# Substitutions in a minibinder against a putative cysteine synthase

The binder covered a largely helical surface of the putative cysteine synthase from Sinorhizobium fredii, where a hydrophobic patch lay between a proline-bearing loop and an acidic helical segment. All structures were computed, and binding outcomes were judged from them without measurement.

Target sequence: MLHTTVTQLIGQTPVMSIDVPGRNATLVLKIEKNNPGGSMKDRMARSMVIAALQDGRLPPGGTIVESSSGNTGTGLALAALEFGLRFIAVVDHHAAPDKIRMMRALGAEIRYVEGDFREDEVAVVERQRLAAQLGAQLPGALFMNQSDNPANPEGYTGLVDELVAQLPDGIDAFVGCVGTGGSMTGISQRLKRNNPAVRTIAVEPAGSIVFGKPGHPYYQSGTGTPAGDEVGKVLDYGCIDEGVQVTDTQAFETARYIARRKGLLVGGSTGGAIYKALEFIGAGKLTGTVVTTVADGGEKYLGTIFDEEWMAKRRLLDPAIAAQLDGWLFGKARAA

Starting minibinder, 116 residues: SPEELFRQAYKYLLMGRFEEALKRLEEVVKENPDHPRALYNIALVHFWQGNTEKSIETFERAIEVDPSNVLYWAWLAFLLYRTGRPEEARKVLEEGLQRFPESERLKELLEYLKKE

Co-folded model of the target and the binder:
């Protein structure tokens, strides 16, 4: 297909398999880092903007506002450029400079929250407050409000339709990361509508509060709900069979492992989802076709996850993780 | 039914499957060529596909069918400006403001065009 706009390049992403022959399982990776903005968030960003334009909440030449310095911000910047809108990204001073530069290259206006914030839930709350204020006060502006926007999870139904076409023998499980809950909800609801027996497992960072565990700091970006923030209202707990936590060490060492073993640079949240998928496969809890997403690329984490000094300073290195992964990938399932 | 066709089109729009959405919307227009809601959505889809001249033509048709919807006027002016036709955009906004003198949206667009 010859496309004429960049937003038409969103989706139709490839799948890649990792066979786990001793466990009667195949891990399938949906390569969402191949989206033009570099992440699966392109799908929900387009969906939210289209919904708002279609129903008239957002006028032509209007302004979208969102609290994000990450993948959602990049996706919204791309959509705003293509649909002739302004985009105001509300960030704090902890935002990575390269993420800010990317949004600016796509035409985003950057607004910093005032104050001296540390990386915690208070900064997130203040960013969301300013974003809501700007959406309400600026003429022709709309706060996208990804955490409470039904077009967020709806933006992922096409991902499932692609998976069903790419995997005609069926899907037995989905293991996905949970941040706002948009992708986890949208994918899980659609998968279960197609096959109610499909197993859905949500992965959050250790220290995230999505499944009621105590909050503490974590390094995984683009996933989880930190202490002091609210779980996204778009999250449908009813479509999730199990919620689990993954440590930063588990997630990041797995991303590094996949890079070395498969030549695929994945982000930290992808490392976490792969770790948990393989753990469940290794324990015999999942068999058949197990799907997860490569939500974004490891190229964004070359100065962190893939920097030995950065990892060592934070005590995140653990060579035992590679041994665990080898055992799950190449070992046999335990006899029941 | 036209409502089921709109529901199908909306789902396709959110997936970015504009050709499938357009097919459903065109089926509505086939049965009722003067359906303003269908014309509006068709015009948007043409814009999102990069078919800007078709989008402009379809918004002109939507205004013909329902001149009371200020959003059609705003879209037409915006698309004319975006394609390097600012004098036509200004005339559309001025005509729209004669019909909708209290429209903040049209006033804002006109002020924006004057500054550009």
């Amino acid at each position: 297909m010859l496309h004429t706009t960049v937003t038409q390049l969103i989706g139709q992403t490839p799948v890649m398999s990792i066979d786990v022959p001793g466990r009667n399982a195949t891990l399938v990776l949906k390569i969402e880092k191949n989206n033009p903005g570099g992440s699966m968030k392109d799908r929900m960003a387009r969906s939210m903007v289209i919904a708002a334009l279609q129903d008239g909440r957002l006028p032509p030449g209007g302004t979208i506002v969102e609290s994000s310095s990450g993948n959602t911000g990049t996706g919204l910047a791309l959509a705003a450029l293509e649909f002739g809108l302004r985009f105001i990204a509300v960030v704090d001073h902890h935002a990575a400079p390269d993420k800010i530069r990317m949004m600016r290259a796509l035409g985003a206006e950057i607004r910093y929250v005032e104050g001296d914030f540390r990386e915690d839930e208070v900064a997130v709350v203040e960013r969301q407050r300013l974003a809501a204020q700007l959406g309400a006060q600026l003429p022709g502006a709309l706060f996208m409000n990804q955490s409470d926007n039904p077009a967020n999870p709806e933006g992922y139904t096409g991902l499932v339709d692609e998976l069903v076409a790419q995997l005609p023998d069926g899907i037995d499980a989905f293991v996905g990361c949970v941040g706002t809950g948009g992708s986890m909800t949208g994918i899980s609801q659609r998968l279960k509508r197609n096959n109610p027996a499909v197993r859905t497992i949500a992965v959050e960072p250790a220290g995230s509060i999505v499944f009621g565990k105590p909050g503490h700091p974590y390094y995984q970006s683009g996933t989880g709900t930190p202490a002091g923030d609210e779980v996204g209202k778009v999250l449908d707990y009813g479509c999730i069979d199990e919620g689990v936590q993954v440590t930063d060490t588990q997630a990041f060492e797995t991303a590094r492992y996949i890079a070395r073993r498969k030549g695929l640079l994945v982000g930290g949240s992808t490392g976490g989802a792969i770790y948990k998928a393989l753990e469940f496969i290794g324990a015999g809890k999942l068999t058949g076709t197990v799907v997860t997403t490569v939500a974004d690329g490891g190229e964004k984490y070359l100065g962190t996850i893939f920097d030995e000094e950065w990892m060592a300073k934070r005590r995140l290195l653990d060579p035992a993780i590679a041994a665990q992964l080898d055992g799950w990938l190449f070992g046999k399932a335990r006899a029941a | 039914s036209p409502e089921e066709l709109f529901r199908q089109a909306y789902k396709y729009l959110l997936m970015g499957r504009f050709e499938e959405a357009l097919k459903r919307l065109e089926e509505v227009v086939k049965e009722n060529p003067d359906h303003p809601r269908a014309l509006y959505n068709i015009a948007l889809v043409h814009f999102w596909q990069g078919n800007t001249e078709k989008s402009i033509e379809t918004f002109e048709r939507a205004i013909e069918v329902d001149p009371s919807n200020v959003l059609y006027w705003a879209w037409l002016a915006f698309l004319l400006y975006r394609t390097g036709r600012p004098e036509e955009a200004r005339k559309v906004l001025e005509e729209g403001l004669q019909r909708f003198p209290e429209s903040e949206r049209l006033k804002e667009l006109l002020e924006y065009l004057k500054k550009e």

Target Ile50, Leu53 and Phe83 formed the patch, target Pro60 marked the loop, and target Glu154 and Asp161 supplied the negative charge. Below, residues belong to the binder unless assigned to the target. Each variant was built on and compared with the reference, the best design so far, initially the starting minibinder.

## Valine in place of Leu71, arginine in place of Tyr112

Leu71 in helix 5 rested against target Gly56, while Tyr112 in helix 7 had no lasting target contact. The pair was a slight predicted loss for binding and was dropped. Arg112 grazed target Gly61, and Val71 lost touch with the target, perhaps because valine was too short.

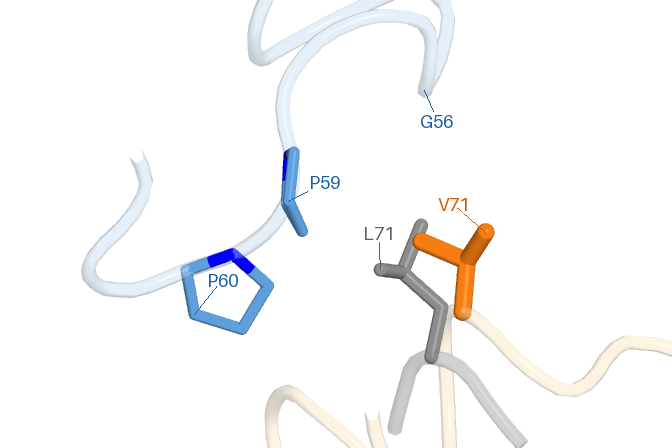
Valine (orange) in place of Leu71 (gray), with target Gly56, Pro59 and Pro60 (blue). Each close-up shows one of several predicted models, with close polar atoms joined by dashes; a bond that most other predictions lack is treated as absent in the text.

## Phenylalanine in place of Leu13, arginine in place of Tyr112

Leu13 in helix 1 brushed target Ile50 and Gln54, and Tyr112 was unengaged. Predicted binding decreased, so the reference stood. Phe13 packed against target Gln54 and Arg112 hydrogen-bonded to the target Gly61 backbone, but Phe47 left target Phe83. The bulkier ring may have shifted the binder.

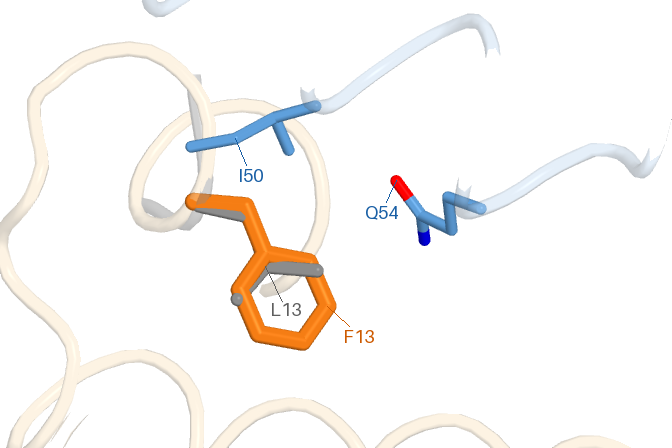
Phenylalanine in place of Leu13, with target Ile50 and Gln54.

## Methionine in place of Phe47, arginine in place of Tyr112

Phe47 in helix 3 lay against target Phe83, whereas Tyr112 lacked a steady partner. The effect on modelled binding was slightly favorable, and this variant became the reference. Met47 held no target contact, but Arg112 bonded to the target Gly61 backbone. That hydrogen bond may have helped, although arginine had also appeared in both weaker-ranked variants.

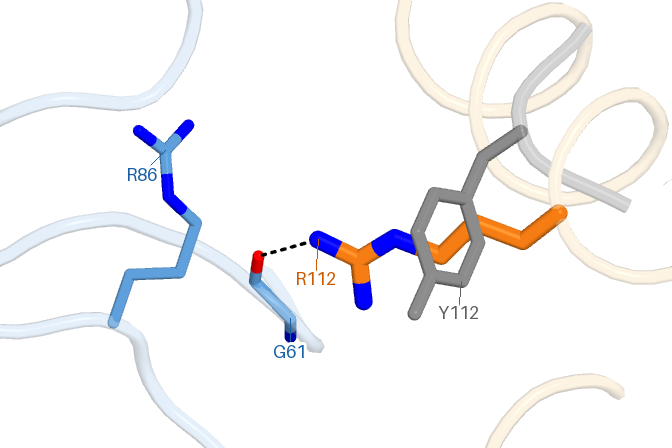
Arginine in place of Tyr112, with target Gly61 and Arg86.

## Valine in place of Ala74

Ala74 in helix 5 sat against target Pro60. This single substitution was a predicted gain for binding and was carried forward. Val74 met the same proline, probably covering its nonpolar ring more fully. Elsewhere, Leu13 settled onto target Ile50, Tyr40 moved its hydrogen bond from the backbone of target Leu53 to that of target Gln54, and Arg17 lost its salt bridge with target Asp161.

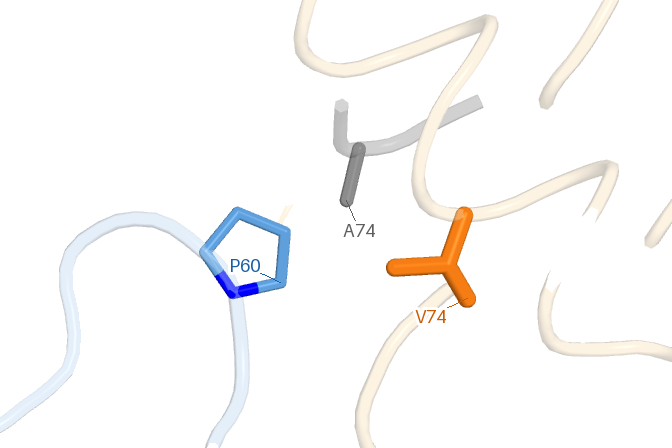
Valine in place of Ala74, with target Pro60.

## Arginine in place of Met15

Met15 in helix 1 lay over target Thr157 and Gly158, its backbone hydrogen-bonded to target Arg46. Computed binding showed essentially no change, and methionine stayed. Arg15 kept those contacts, adding a hydrogen bond to target Thr157 and a salt bridge with target Asp161. Repulsion from nearby target Arg190 may have cancelled the benefit.

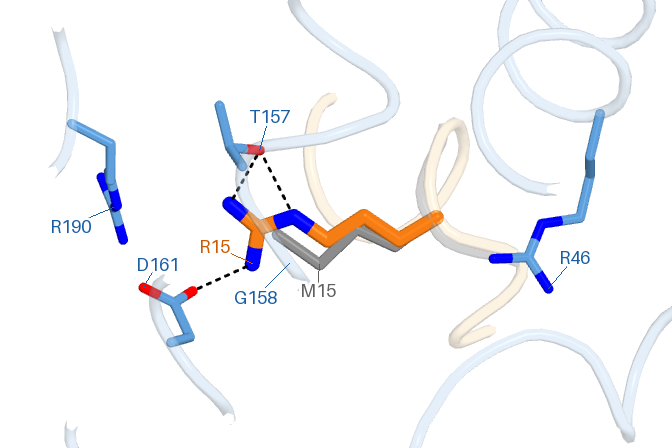
Arginine in place of Met15, with target Arg46, Thr157, Gly158, Asp161 and Arg190.

## Phenylalanine in place of Met47, leucine in place of Gln49, alanine in place of Val74

In the reference, Met47 and Gln49 of helix 3 had no persistent target contacts, and Val74 covered target Pro60. The combination was a predicted loss for binding and was discarded. Phe47 only skimmed target Glu82, as Leu49 did target Thr4 and Gln8. Ala74 still met the proline, but Leu13 left target Ile50, suggesting looser packing.

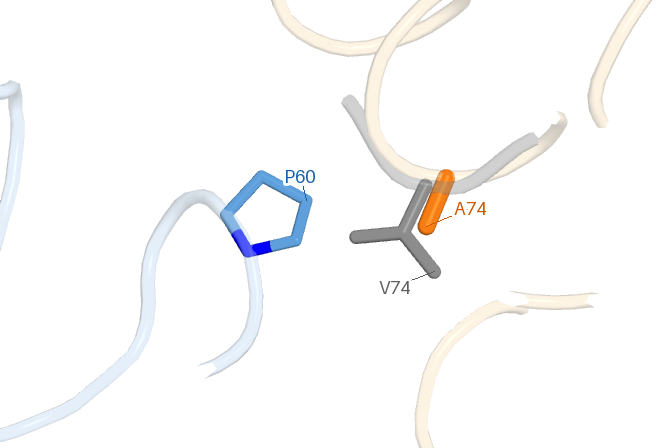
Alanine in place of Val74, with target Pro60 and the old binder overlaid on the new pose.

## Phenylalanine in place of Met47, alanine in place of Val74, glutamine in place of Arg112

Of these residues, only Val74, on target Pro60, consistently touched the target in the reference. Predicted binding decreased, and the variant was set aside. Ala74 stayed on the proline, Phe47 grazed target Phe83, and Gln112 found no partner. Leu13 withdrew from target Ile50 and Gln54, a possible cause of the decline.

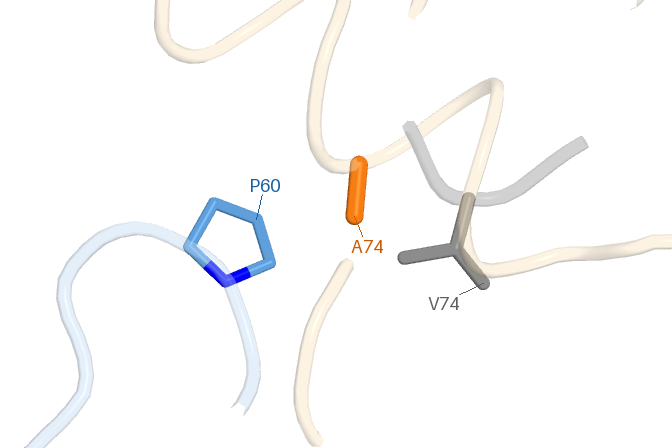
Alanine in place of Val74, with target Pro60.

## Leucine in place of Met15, phenylalanine in place of Met47, alanine in place of Val74

Met15 contacted target Arg46, Thr157 and Gly158, Met47 was unengaged, and Val74 met target Pro60. The effect on computed binding was detrimental, leaving the reference unchanged. Leu15 kept the backbone bond but traded target Thr157 for target Gly155, and Phe47 made no lasting contact. Leu13 again loosened with Ala74 present, so Leu15 was not necessarily responsible.

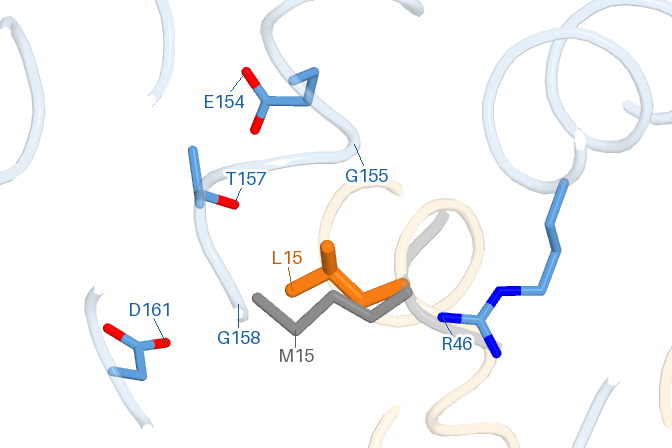
Leucine in place of Met15, with target Arg46, Glu154, Gly155, Thr157, Gly158 and Asp161.

## Glutamate in place of Arg7, phenylalanine in place of Met47, alanine in place of Val74

Neither Arg7 in helix 1 nor Met47 engaged the target, while Val74 rested on target Pro60. The set was a modelled loss for binding and was not kept. Glu7 found no partner, and Phe47 reached target Phe83. Leu13 again lost its packing, pointing tentatively to the recurring substitutions at positions 47 and 74.

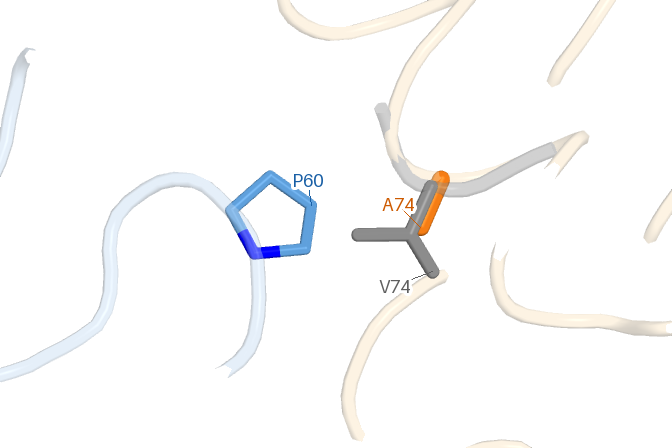
Alanine in place of Val74, with target Pro60 and the old binder superposed on the new pose.

## Phenylalanine in place of both Met47 and Trp48

Trp48 in helix 3 occupied the patch of target Ile50, Leu53 and Phe83, beside the unengaged Met47. Predicted binding increased, and this variant became the reference. Phe48 kept the same partners, Phe47 packed against target Phe83, and Arg17 regained its salt bridge with target Asp161. The smaller ring at position 48 may have seated the helix better, but neither substitution was tested alone.

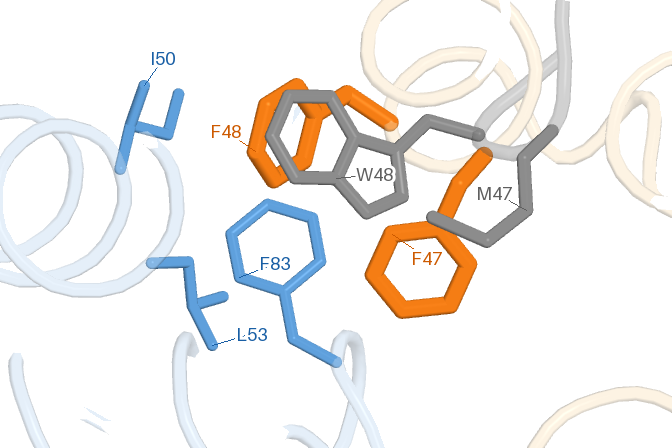
Phenylalanine in place of Trp48 and Met47, with target Ile50, Leu53 and Phe83.

## Alanine in place of Val28, tryptophan in place of Phe48, alanine in place of Val74

Val28 in helix 2 had no regular target partner, Phe48 filled the hydrophobic patch, and Val74 covered target Pro60. The effect on predicted binding was strongly detrimental, and the reference stood. Trp48 and Ala74 kept their predecessors' partners, and Ala28 gained none. Leu13 left target Ile50 and Gln54, and Met15 left target Thr157, suggesting that helix 1 had shifted.

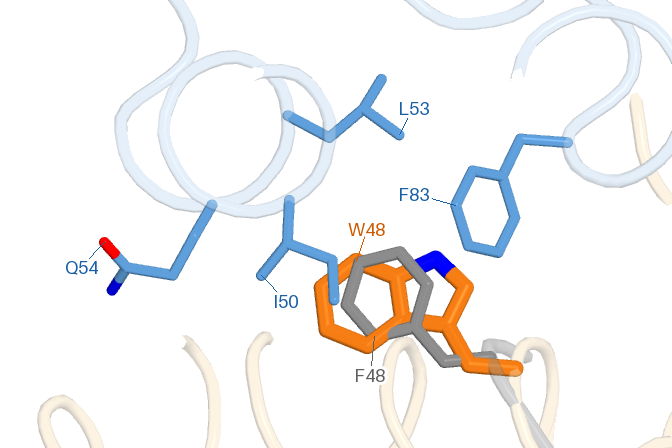
Tryptophan in place of Phe48, with target Ile50, Leu53, Gln54 and Phe83.

## Tryptophan in place of Phe48, alanine in place of Val74, tyrosine in place of Trp75

Trp75 in helix 5 spanned target Leu53 and Pro60, which Phe48 and Val74 respectively also touched. The combination was a large predicted loss for binding and was rejected. Positions 48 and 74 kept their partners, but Tyr75 reached only the proline and Leu13 disengaged. Tyrosine was possibly too small to bridge patch and loop.

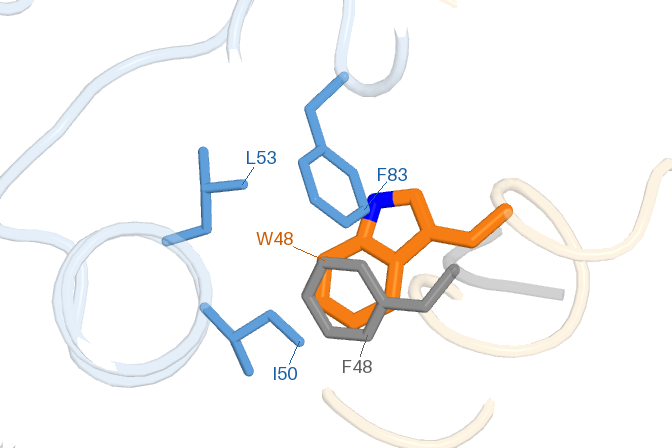
Tryptophan in place of Phe48, with target Ile50, Leu53 and Phe83.

## Tryptophan in place of Phe48, alanine in place of Val74, tyrosine in place of Phe78

Phe78 in helix 5 lay on target Pro60 and Gly61, with Val74 on the same proline and Phe48 on the patch. Computed binding decreased sharply, and the variant was dropped. Tyr78 retained only the proline, while Leu13 and Leu14 both left target Ile50. Any cost of the added hydroxyl could not be separated from the accompanying substitutions.

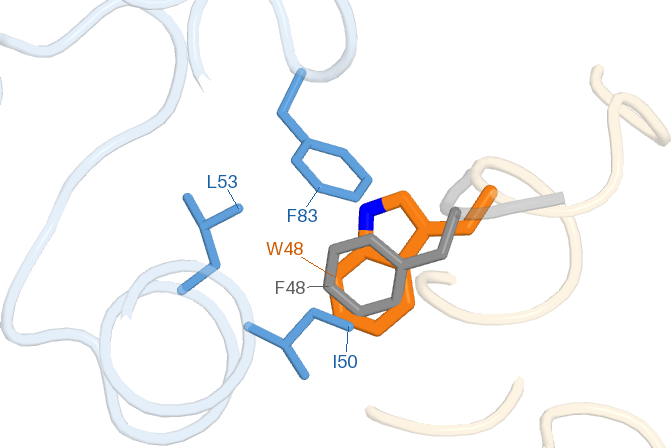
Tryptophan in place of Phe48, beside target Ile50, Leu53 and Phe83.

## Tryptophan in place of Phe48, alanine in place of Val74, tyrosine in place of Arg82

Binder Arg82 in helix 5 hydrogen-bonded to the backbone of target Glu82, while Phe48 and Val74 held the patch and proline. The effect on modelled binding was strongly detrimental, so the reference remained. Tyr82 merely brushed target Gly84, and Leu13 again lost its packing. The missing hydrogen bond may have compounded the changes at positions 48 and 74.

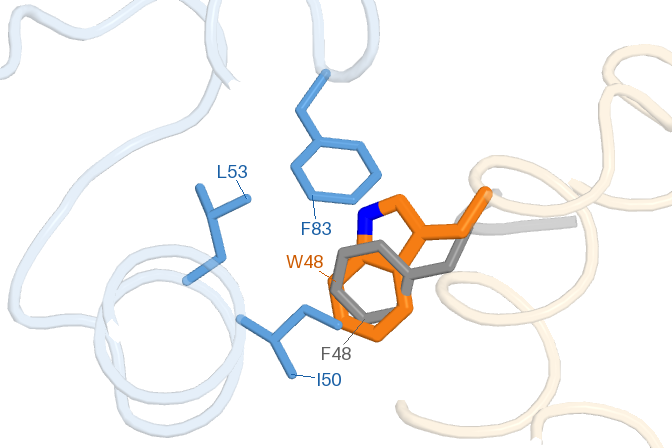
Tryptophan in place of Phe48, shown with target Ile50, Leu53 and Phe83.

## Tryptophan in place of both Phe6 and Phe48, alanine in place of Val74

Phe6 in helix 1 had no stable target contact, unlike Phe48 on the patch and Val74 on target Pro60. The set was a large predicted loss for binding and was discarded. Trp6 only grazed target Gln54, and Leu13 left target Ile50 and Gln54. Trp48 and Ala74 were common to all the large declines, making that pair the likeliest cause.

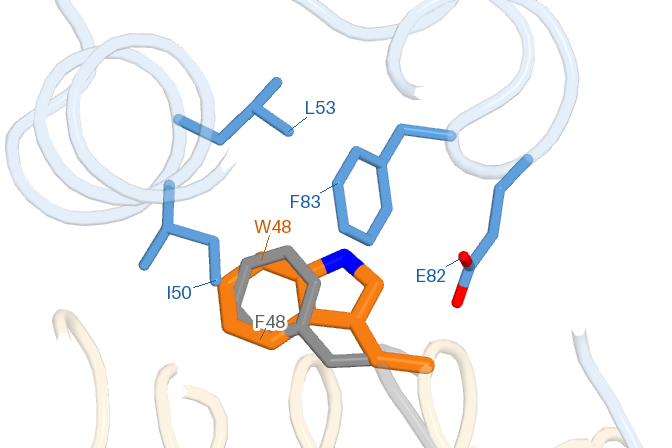
Tryptophan in place of Phe48, with target Ile50, Leu53, Glu82 and Phe83.

## The resulting design and the target's preferences

The best design carried phenylalanine in place of Trp48, valine in place of Ala74 and arginine in place of Tyr112. It was predicted to bind far better than the start, with a confidently modelled interface.

Final sequence: SPEELFRQAYKYLLMGRFEEALKRLEEVVKENPDHPRALYNIALVHFFQGNTEKSIETFERAIEVDPSNVLYWVWLAFLLYRTGRPEEARKVLEEGLQRFPESERLKELLERLKKE

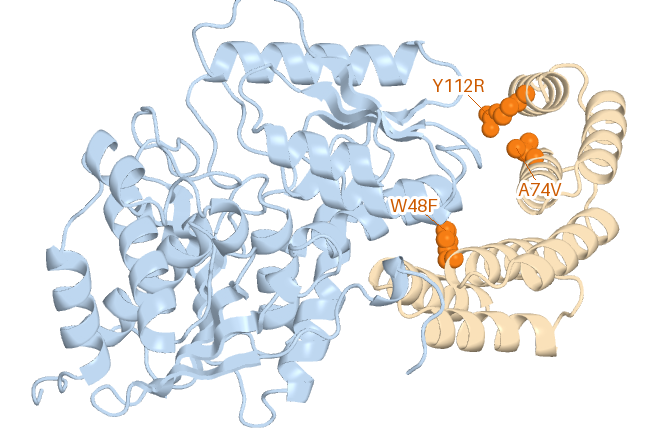
The final complex, with the target pale blue, the binder pale orange and the side chains that differ from the start as orange spheres.

The predictions favored closely fitted nonpolar side chains: phenylalanine at positions 47 and 48 on the hydrophobic patch, and Val74, Trp75 and Phe78 around target Pro60. Only valine's benefit was shown in isolation. Leu13 and Leu14 extended this packing over target Ile50, and Met15 covered target Thr157 and Gly158.

Around this core, the favored design used hydrogen-bond donors. Tyr40, Arg82, Arg105 and Arg112 reached the target backbone, and Asn41 bonded to target Gln54. Positively charged Lys11 and Arg17 paired with target Glu154 and Asp161, respectively.

The predictions disfavored alanine at position 74, especially together with tryptophan at 48, and less certainly a bulky ring at 13. Positive charge at position 15, near target Arg190, brought no predicted advantage despite its extra contacts.